# Substitutions in a minibinder against a KSB1 virulence factor domain-containing protein

The target is a virulence factor domain-containing protein from a candidate division KSB1 bacterium, possibly a single domain of it.

Target sequence: MAFYQILFWQDIPSQVKAWDDFDEVKIEMPPRFTGRIDQEAQAQGLVETDDYLQQWRWSEIMEREGAPEEVASAIRKELEASAGD

Starting binder sequence: SVSREEAEEIIKSLTRQLAYLIRYPSPKEQIKEARIILERTARQLGLSVDEVLEAFEELEEEYPDPDGNEMIEIFTSILRIVKAMAEEKLNQ

Modelled complex:
């Protein structure tokens, strides 16, 4: 059993962090997600202001069975699948 | 002295750097790197380094063991403080 959180900018995921009593791992979403964040921030006129910074948020703490590395990888895969291409 | 246009570009750079640090996994590392960035930014803007770093320390004291969302609040707050200090200096 591991806990995990997802770092979002608005609704776009950027990173998955997972941990238990023994280990903590962090994995990045593929670079195209950062590209999407940059494009959307620019489209909304946010790229130069504290409002852009304020859009970053960590999700609620969630749980999933598995070791932290396994959980982080599984969540990233699910997020990639949900975003499509 | 720094022009308004130069100050705006320096503040955009600060914003990008703080946003990059939010992606680091450790608040401890985020704070360490943020101090370096804030010192450099204060010098670039012609602000007192001591006043900027003192403001940052006061924010740290409000969140003694900050989680990721509290770090975002700290970074947003110090960005706003630096912007206010820069605006005050430009109006001198």
């Amino acid at each position: 059993m591991a806990f995990y959180q997802i770092l979002f900018w608005q609704d776009i995921p950027s990173q998955v962090k997972a941990w238990d009593d023994f280990d903590e791992v962090k994995i990045e979403m593929p670079p195209r997600f950062t590209g999407r964040i940059d494009q959307e921030a620019q489209a909304q006129g946010l790229v130069e202001t504290d409002d852009y910074l304020q859009q970053w948020r960590w999700s609620e703490i969630m749980e999933r069975e598995g070791a932290p590395e396994e959980v982080a990888s599984a969540i990233r895969k699910e997020l990639e699948a949900s975003a499509g291409d | 002295s720094v022009s308004r246009e130069e100050a705006e570009e320096i503040i955009k750079s600060l914003t990008r750097q703080l946003a990059y640090l939010i992606r680091y996994p450790s608040p401890k590392e985020q704070i360490k790197e943020a101090r370096i960035i804030l010192e450099r930014t204060a010098r670039q803007l012609g602000l007192s380094v001591d006043e900027v770093l003192e403001a940052f320390e006061e924010l740290e004291e409000e969140y003694p063991d900050p989680d990721g969302n509290e770090m975002i609040e700290i970074f947003t707050s110090i960005l706003r403080i630096v912007k206010a200090m820069a605006e005050e200096k430009l109006n001198q």

All structures, and all gains, losses and neutral effects reported here, are computed rather than measured.

1. Here tyrosine in place of the binder's Ile22 is examined, and predicted binding is diminished by it. Ile22, on helix 1, packs against target Leu7, Leu53 and Trp56. Tyrosine gives up Leu53 and makes backbone hydrogen bonds to target Gln15 and Lys26, while binder Arg23 loses its own to Gln15. A compact, branched side chain seems to suit this hydrophobic patch better. The starting design remains the incumbent, the best so far.

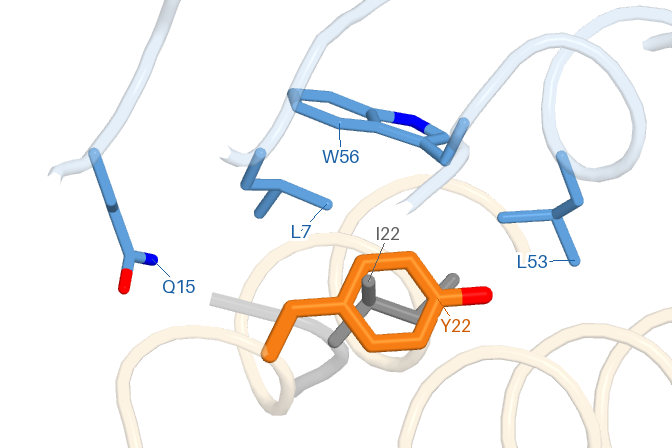
Tyrosine in place of Ile22 near target Leu7, Gln15, Leu53 and Trp56, with the old side chain gray, the new one orange and target residues blue. Dashes in these pictures mark polar contacts in a single prediction; some don't hold up in repeat predictions, and the text doesn't count them.

2. With methionine in place of Lys12, the predicted binding verdict is steady. Both side chains lie against target Glu48 from helix 1, which suggests that lysine's charge adds little here. Lys12 stays.

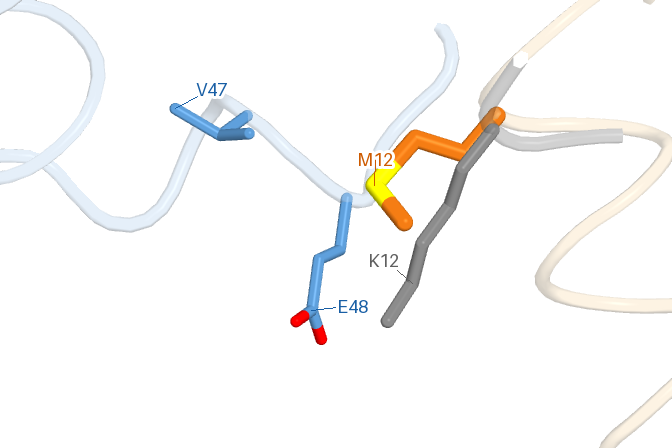
Methionine in place of Lys12, with target Val47 and Glu48.

3. For phenylalanine in place of Ala19, modelled affinity is greatly diminished versus the incumbent. Ala19, on helix 1, rests on target Tyr52. The ring also reaches target Trp56, but binder Ile22 loses contact with that residue. A rigid, bulky group probably disrupts the neighboring packing, and alanine is kept.

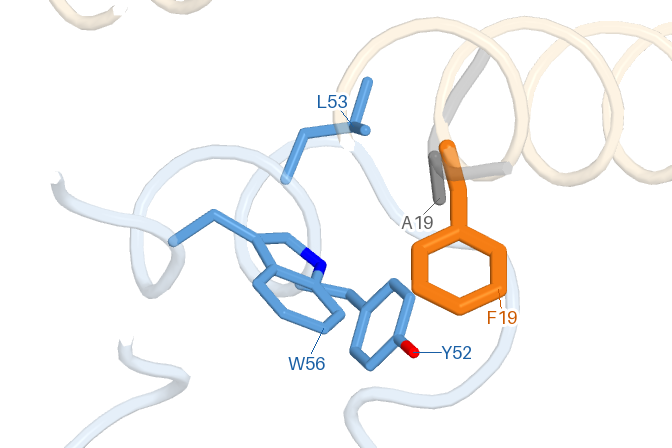
Phenylalanine in place of Ala19, with target Tyr52, Leu53 and Trp56.

4. What alanine in place of Ile72 is expected to do to binding is weaken it sharply. From helix 4, isoleucine packs against target Trp56, which alanine only grazes. A new contact between binder Asn69 and target Arg57 evidently cannot make up for the lost hydrophobic cover. The incumbent stands.

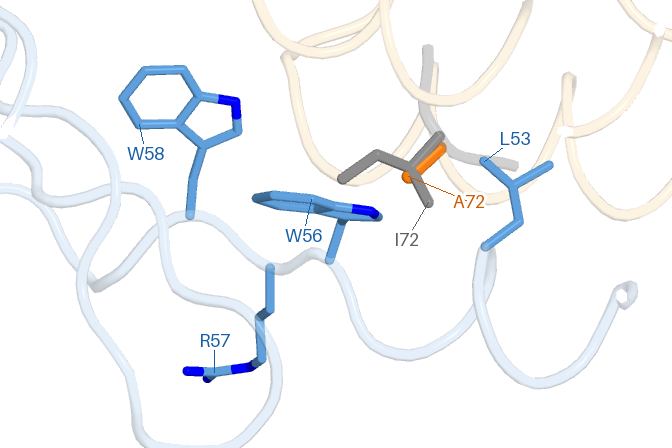
Alanine in place of Ile72, with target Leu53, Trp56, Arg57 and Trp58.

5. Binding is next examined for methionine in place of Ile72, and the computed result is a large loss relative to the incumbent. Methionine keeps target Trp56 and extends to Arg57, while binder Arg23 loses its backbone hydrogen bond to target Gln15. Since both a smaller and a longer nonpolar residue fare badly, the site appears to need isoleucine's branched shape, which is retained.

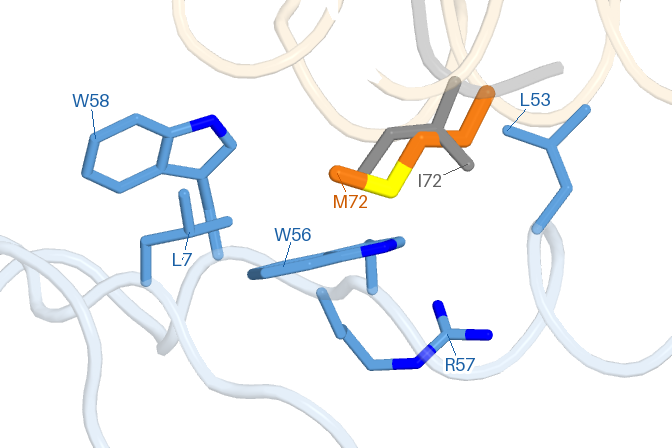
Methionine in place of Ile72, with target Leu7, Leu53, Trp56, Arg57 and Trp58.

6. Here lysine in place of Arg80 is examined, and predicted binding is essentially unaffected. The helix 4 arginine packs on target Asp50, forms a salt bridge with it and hydrogen-bonds to target Gln54. Lysine keeps only the packing, so a long, positive side chain near the aspartate may be enough. Arg80 stays.

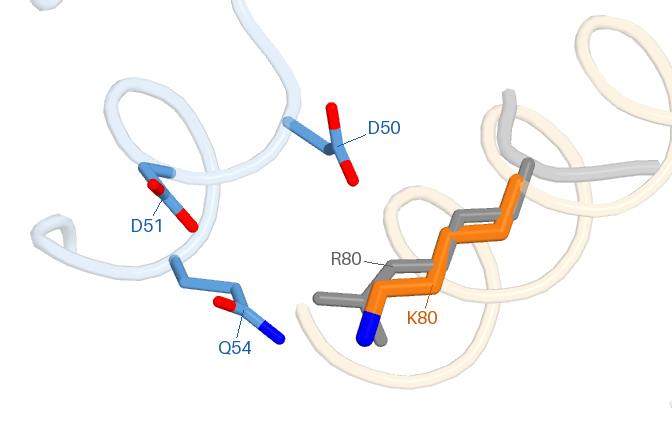
Lysine in place of Arg80, with target Asp50, Asp51 and Gln54.

7. With glutamate in place of Thr15, the computed verdict on binding is steady. Thr15, on helix 1, only brushes target Glu48, Thr49 and Tyr52. Glutamate packs against target Tyr52 and Leu53 and hydrogen-bonds to their backbone. However, binder Lys12 leaves target Glu48 and binder Arg23 loses its hydrogen bond to target Gln15, so gains and losses may cancel. Threonine is kept.

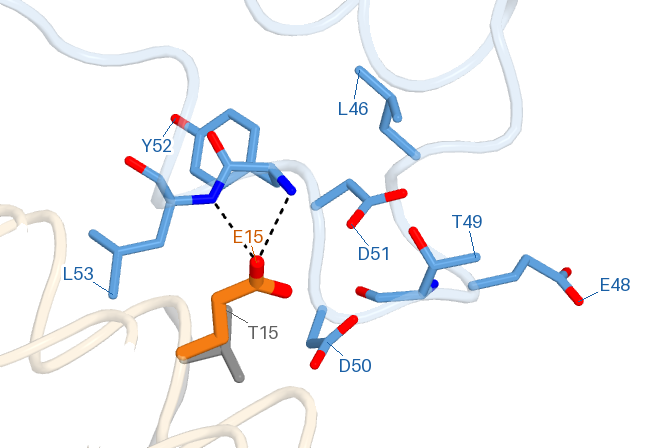
Glutamate in place of Thr15, with target Leu46 and Glu48 through Leu53.

8. For tryptophan in place of Asn69, predicted affinity falls far below the incumbent's. Asn69, on helix 4, lies against target Trp58 and hydrogen-bonds to its backbone. The tryptophan design cannot be placed reliably on the target, so its contacts are unknown. The large ring plausibly fails to fit where the small amide does, and Asn69 stays.

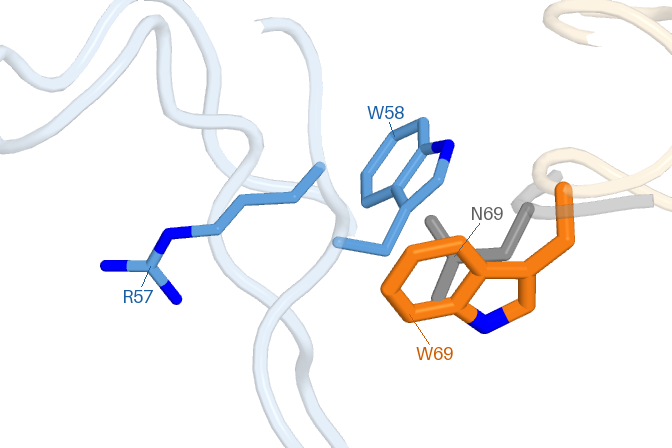
Tryptophan in place of Asn69, with target Arg57 and Trp58.

9. What tryptophan in place of Phe75 does to modelled binding is leave it about as it is. Either ring on helix 4 makes only glancing contact with target Leu53, so the added bulk seems to find nothing to grip. The incumbent is unchanged.

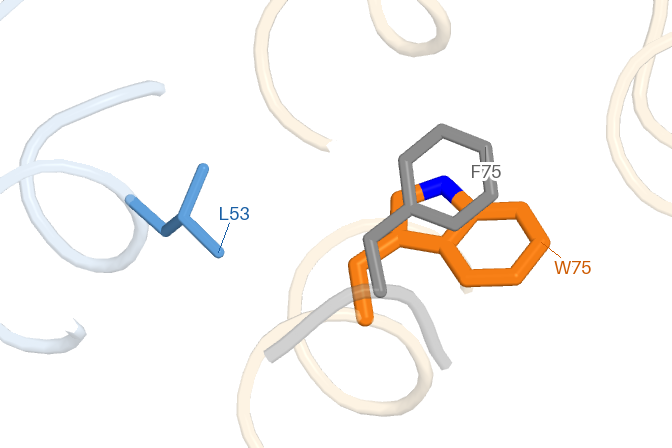
Tryptophan in place of Phe75, with target Leu53.

10. Binding is examined for glutamine in place of Ala19, and the prediction is parity with the incumbent. Glutamine keeps target Tyr52, adds packing on Leu53 and hydrogen-bonds to Trp56. Unlike phenylalanine, it leaves binder Ile22 in contact with target Trp56, perhaps because it is slimmer and flexible. The extra contacts bring no clear benefit, and Ala19 stays.

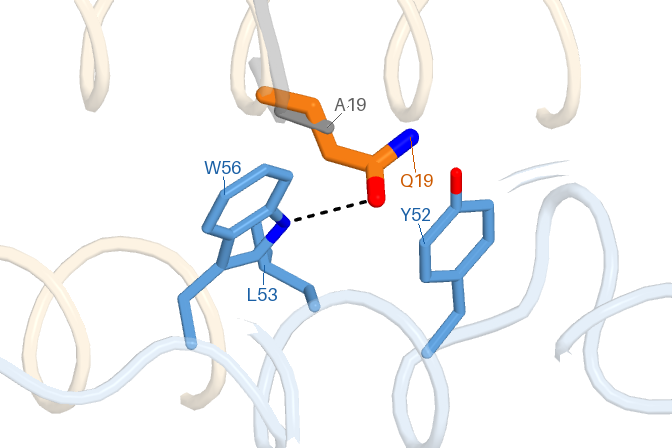
Glutamine in place of Ala19, with target Tyr52, Leu53 and Trp56.

11. Here valine in place of Thr76 is examined, and predicted binding is enhanced by it. Threonine, on helix 4, packs against target Gln54, whereas valine contacts both Gln54 and Leu53. Exchanging a hydroxyl for a methyl group preserves the shape and probably offers the leucine a better nonpolar partner. Binder Arg23 meanwhile trades its backbone hydrogen bond to target Gln15 for packing. The Val76 design becomes the incumbent.

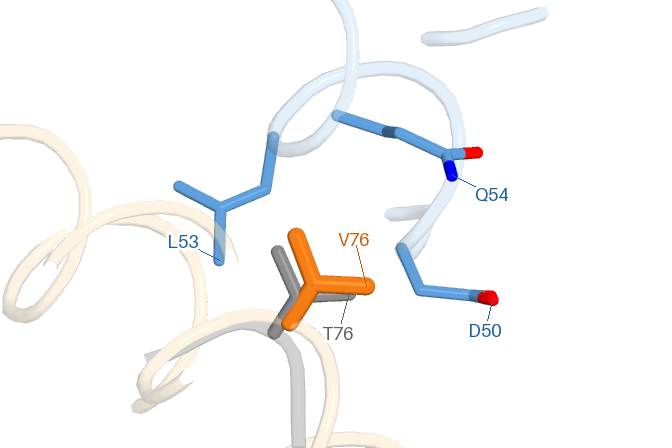
Valine in place of Thr76, with target Asp50, Leu53 and Gln54.

12. With alanine in place of Arg80, the predicted binding verdict is worse. In the incumbent, Arg80 forms salt bridges with target Asp50 and Asp51 and a hydrogen bond with Gln54. Alanine makes no lasting contact, although binder Arg23 regains its hydrogen bond to target Gln15. Given that lysine was tolerated, the loss likely reflects missing length, charge or both. Arginine is retained.

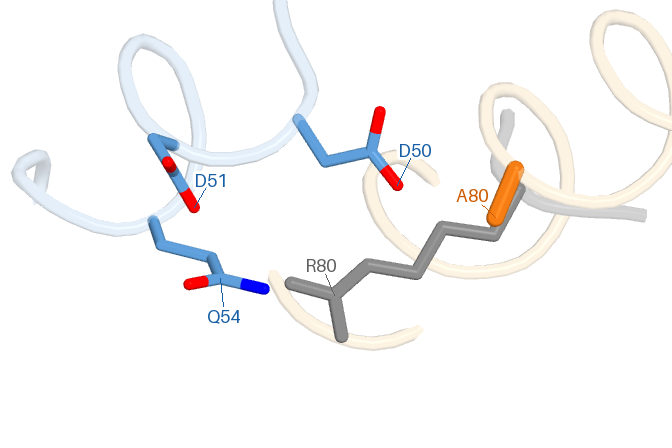
Alanine in place of Arg80, with target Asp50, Asp51 and Gln54.

13. For leucine in place of Pro25, computed affinity is improved over the incumbent. This loop residue hardly meets the target: proline skims Glu24 and Lys26, and leucine only Lys26. The larger changes are next door. Binder Tyr24 gains a hydrogen bond to target Glu28, and binder Arg23 packs on target Trp56 and shifts its backbone hydrogen bond from target Lys26 to Gln15. Removing proline's backbone constraint may let the end of helix 1 settle more favorably. The design with Leu25 and Val76 is the new incumbent.

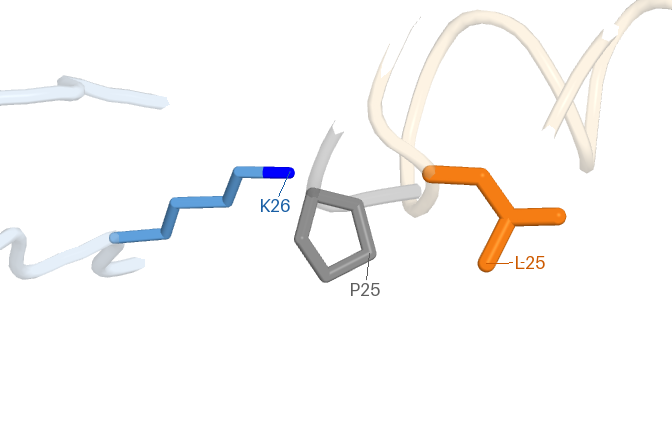
Leucine in place of Pro25, with target Lys26.

14. What histidine in place of Arg23 is expected to do to binding is leave it much the same. Near the end of helix 1, histidine preserves arginine's packing on target Leu7 and Trp56 and the backbone hydrogen bond to Gln15. It adds a hydrogen bond to target Ser14, while binder Ile22 loses target Trp56. A full positive charge appears unnecessary, but Arg23 stays.

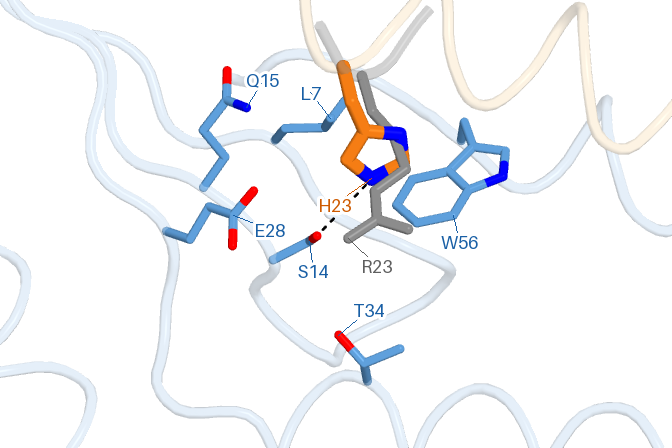
Histidine in place of Arg23, with target Leu7, Ser14, Gln15, Glu28, Thr34 and Trp56.

15. Binding is examined for isoleucine in place of Arg23, and the modelled result is parity with the incumbent. Contact with target Leu7 is lost, as is the packing of binder Tyr24 on target Glu28. Arginine, histidine and isoleucine all pack on target Trp56 and make the backbone hydrogen bond to Gln15, which may explain why they are interchangeable. The incumbent stands.

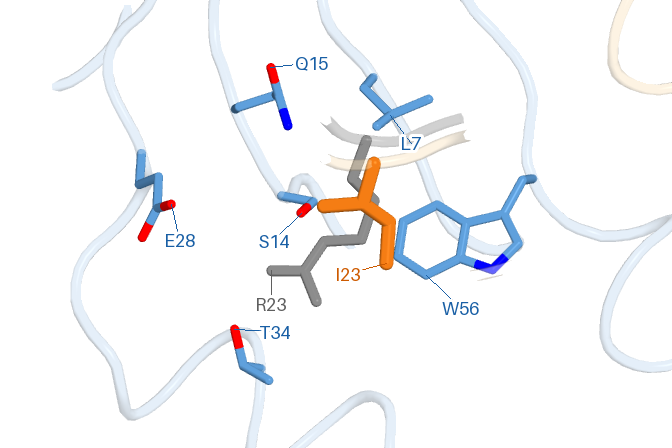
Isoleucine in place of Arg23, with target Leu7, Ser14, Gln15, Glu28, Thr34 and Trp56.

16. Here tyrosine in place of Arg16 is examined, and predicted binding is largely unaffected. The helix 1 arginine forms a salt bridge with target Glu48, whereas tyrosine packs on target Tyr52. Binder Lys12 and Thr15 also leave Glu48, binder Ile22 leaves target Trp56, and binder Leu79 gains target Thr49. The Glu48 contacts thus look replaceable. Arg16 is kept.

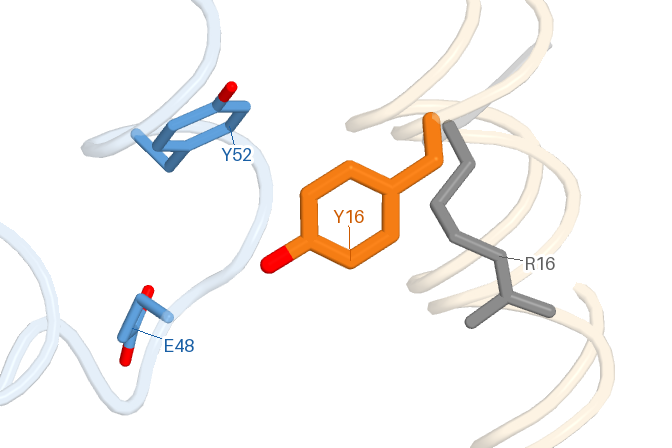
Tyrosine in place of Arg16, with target Glu48 and Tyr52.

17. With alanine in place of Arg80, now alongside Leu25, the computed binding verdict is worse. The salt bridges to target Asp50 and Asp51 and the hydrogen bond to Gln54 disappear, with no gain elsewhere. This agrees with design 12 and supports a long, basic residue here. Arg80 stays.

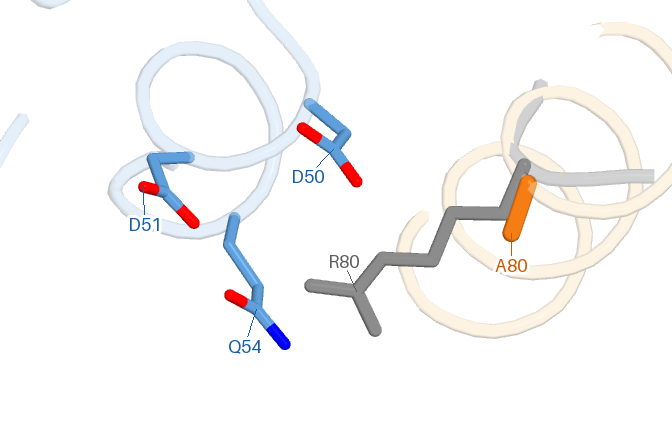
Alanine in place of Arg80 in the Leu25 design, with target Asp50, Asp51 and Gln54.

18. For phenylalanine in place of Leu18, predicted affinity is retained from the incumbent. Both residues pack against target Leu53 from helix 1, and the ring finds no further partner. Either hydrophobic side chain appears adequate, and Leu18 stays.

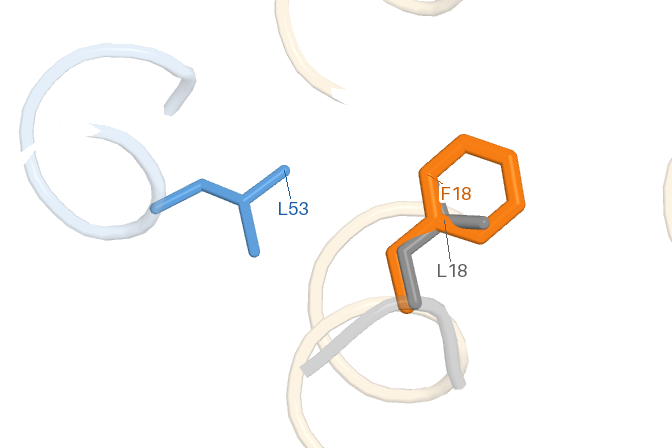
Phenylalanine in place of Leu18, with target Leu53.

The best design overall is design 13, which carries valine in place of Thr76 and leucine in place of Pro25. Its interface is modelled with confidence, and it is predicted to bind far better than the starting design.

Final binder sequence: SVSREEAEEIIKSLTRQLAYLIRYLSPKEQIKEARIILERTARQLGLSVDEVLEAFEELEEEYPDPDGNEMIEIFVSILRIVKAMAEEKLNQ

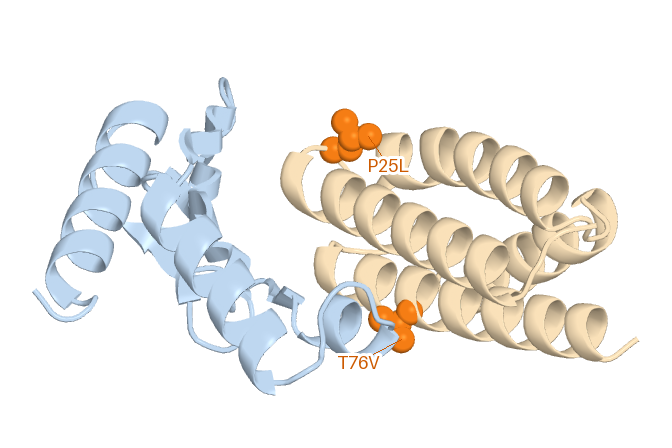
The final complex, with the target pale blue, the binder pale orange and the side chains that differ from the start as orange spheres.

The predictions favor a binder that covers target Leu53 and Trp56 with closely fitting hydrophobic side chains: isoleucine at positions 22 and 72, valine at 76, and leucine or phenylalanine at 18. Around this core, they favor asparagine at 69 against the backbone of target Trp58, and a long, basic residue at 80 facing target Asp50, which binder Lys83 also pairs with. Leucine is preferred to proline at loop position 25, apparently through its effect on neighboring residues. Binder positions 12, 15, 16, 23 and 75 tolerate the substitutions tried, and position 19 accepts alanine or glutamine. The predictions argue against the aromatic rings tried at 19, 22 and 69, alanine or methionine at 72, and alanine at 80. Additional contacts alone do not ensure stronger predicted binding, particularly when they displace existing packing.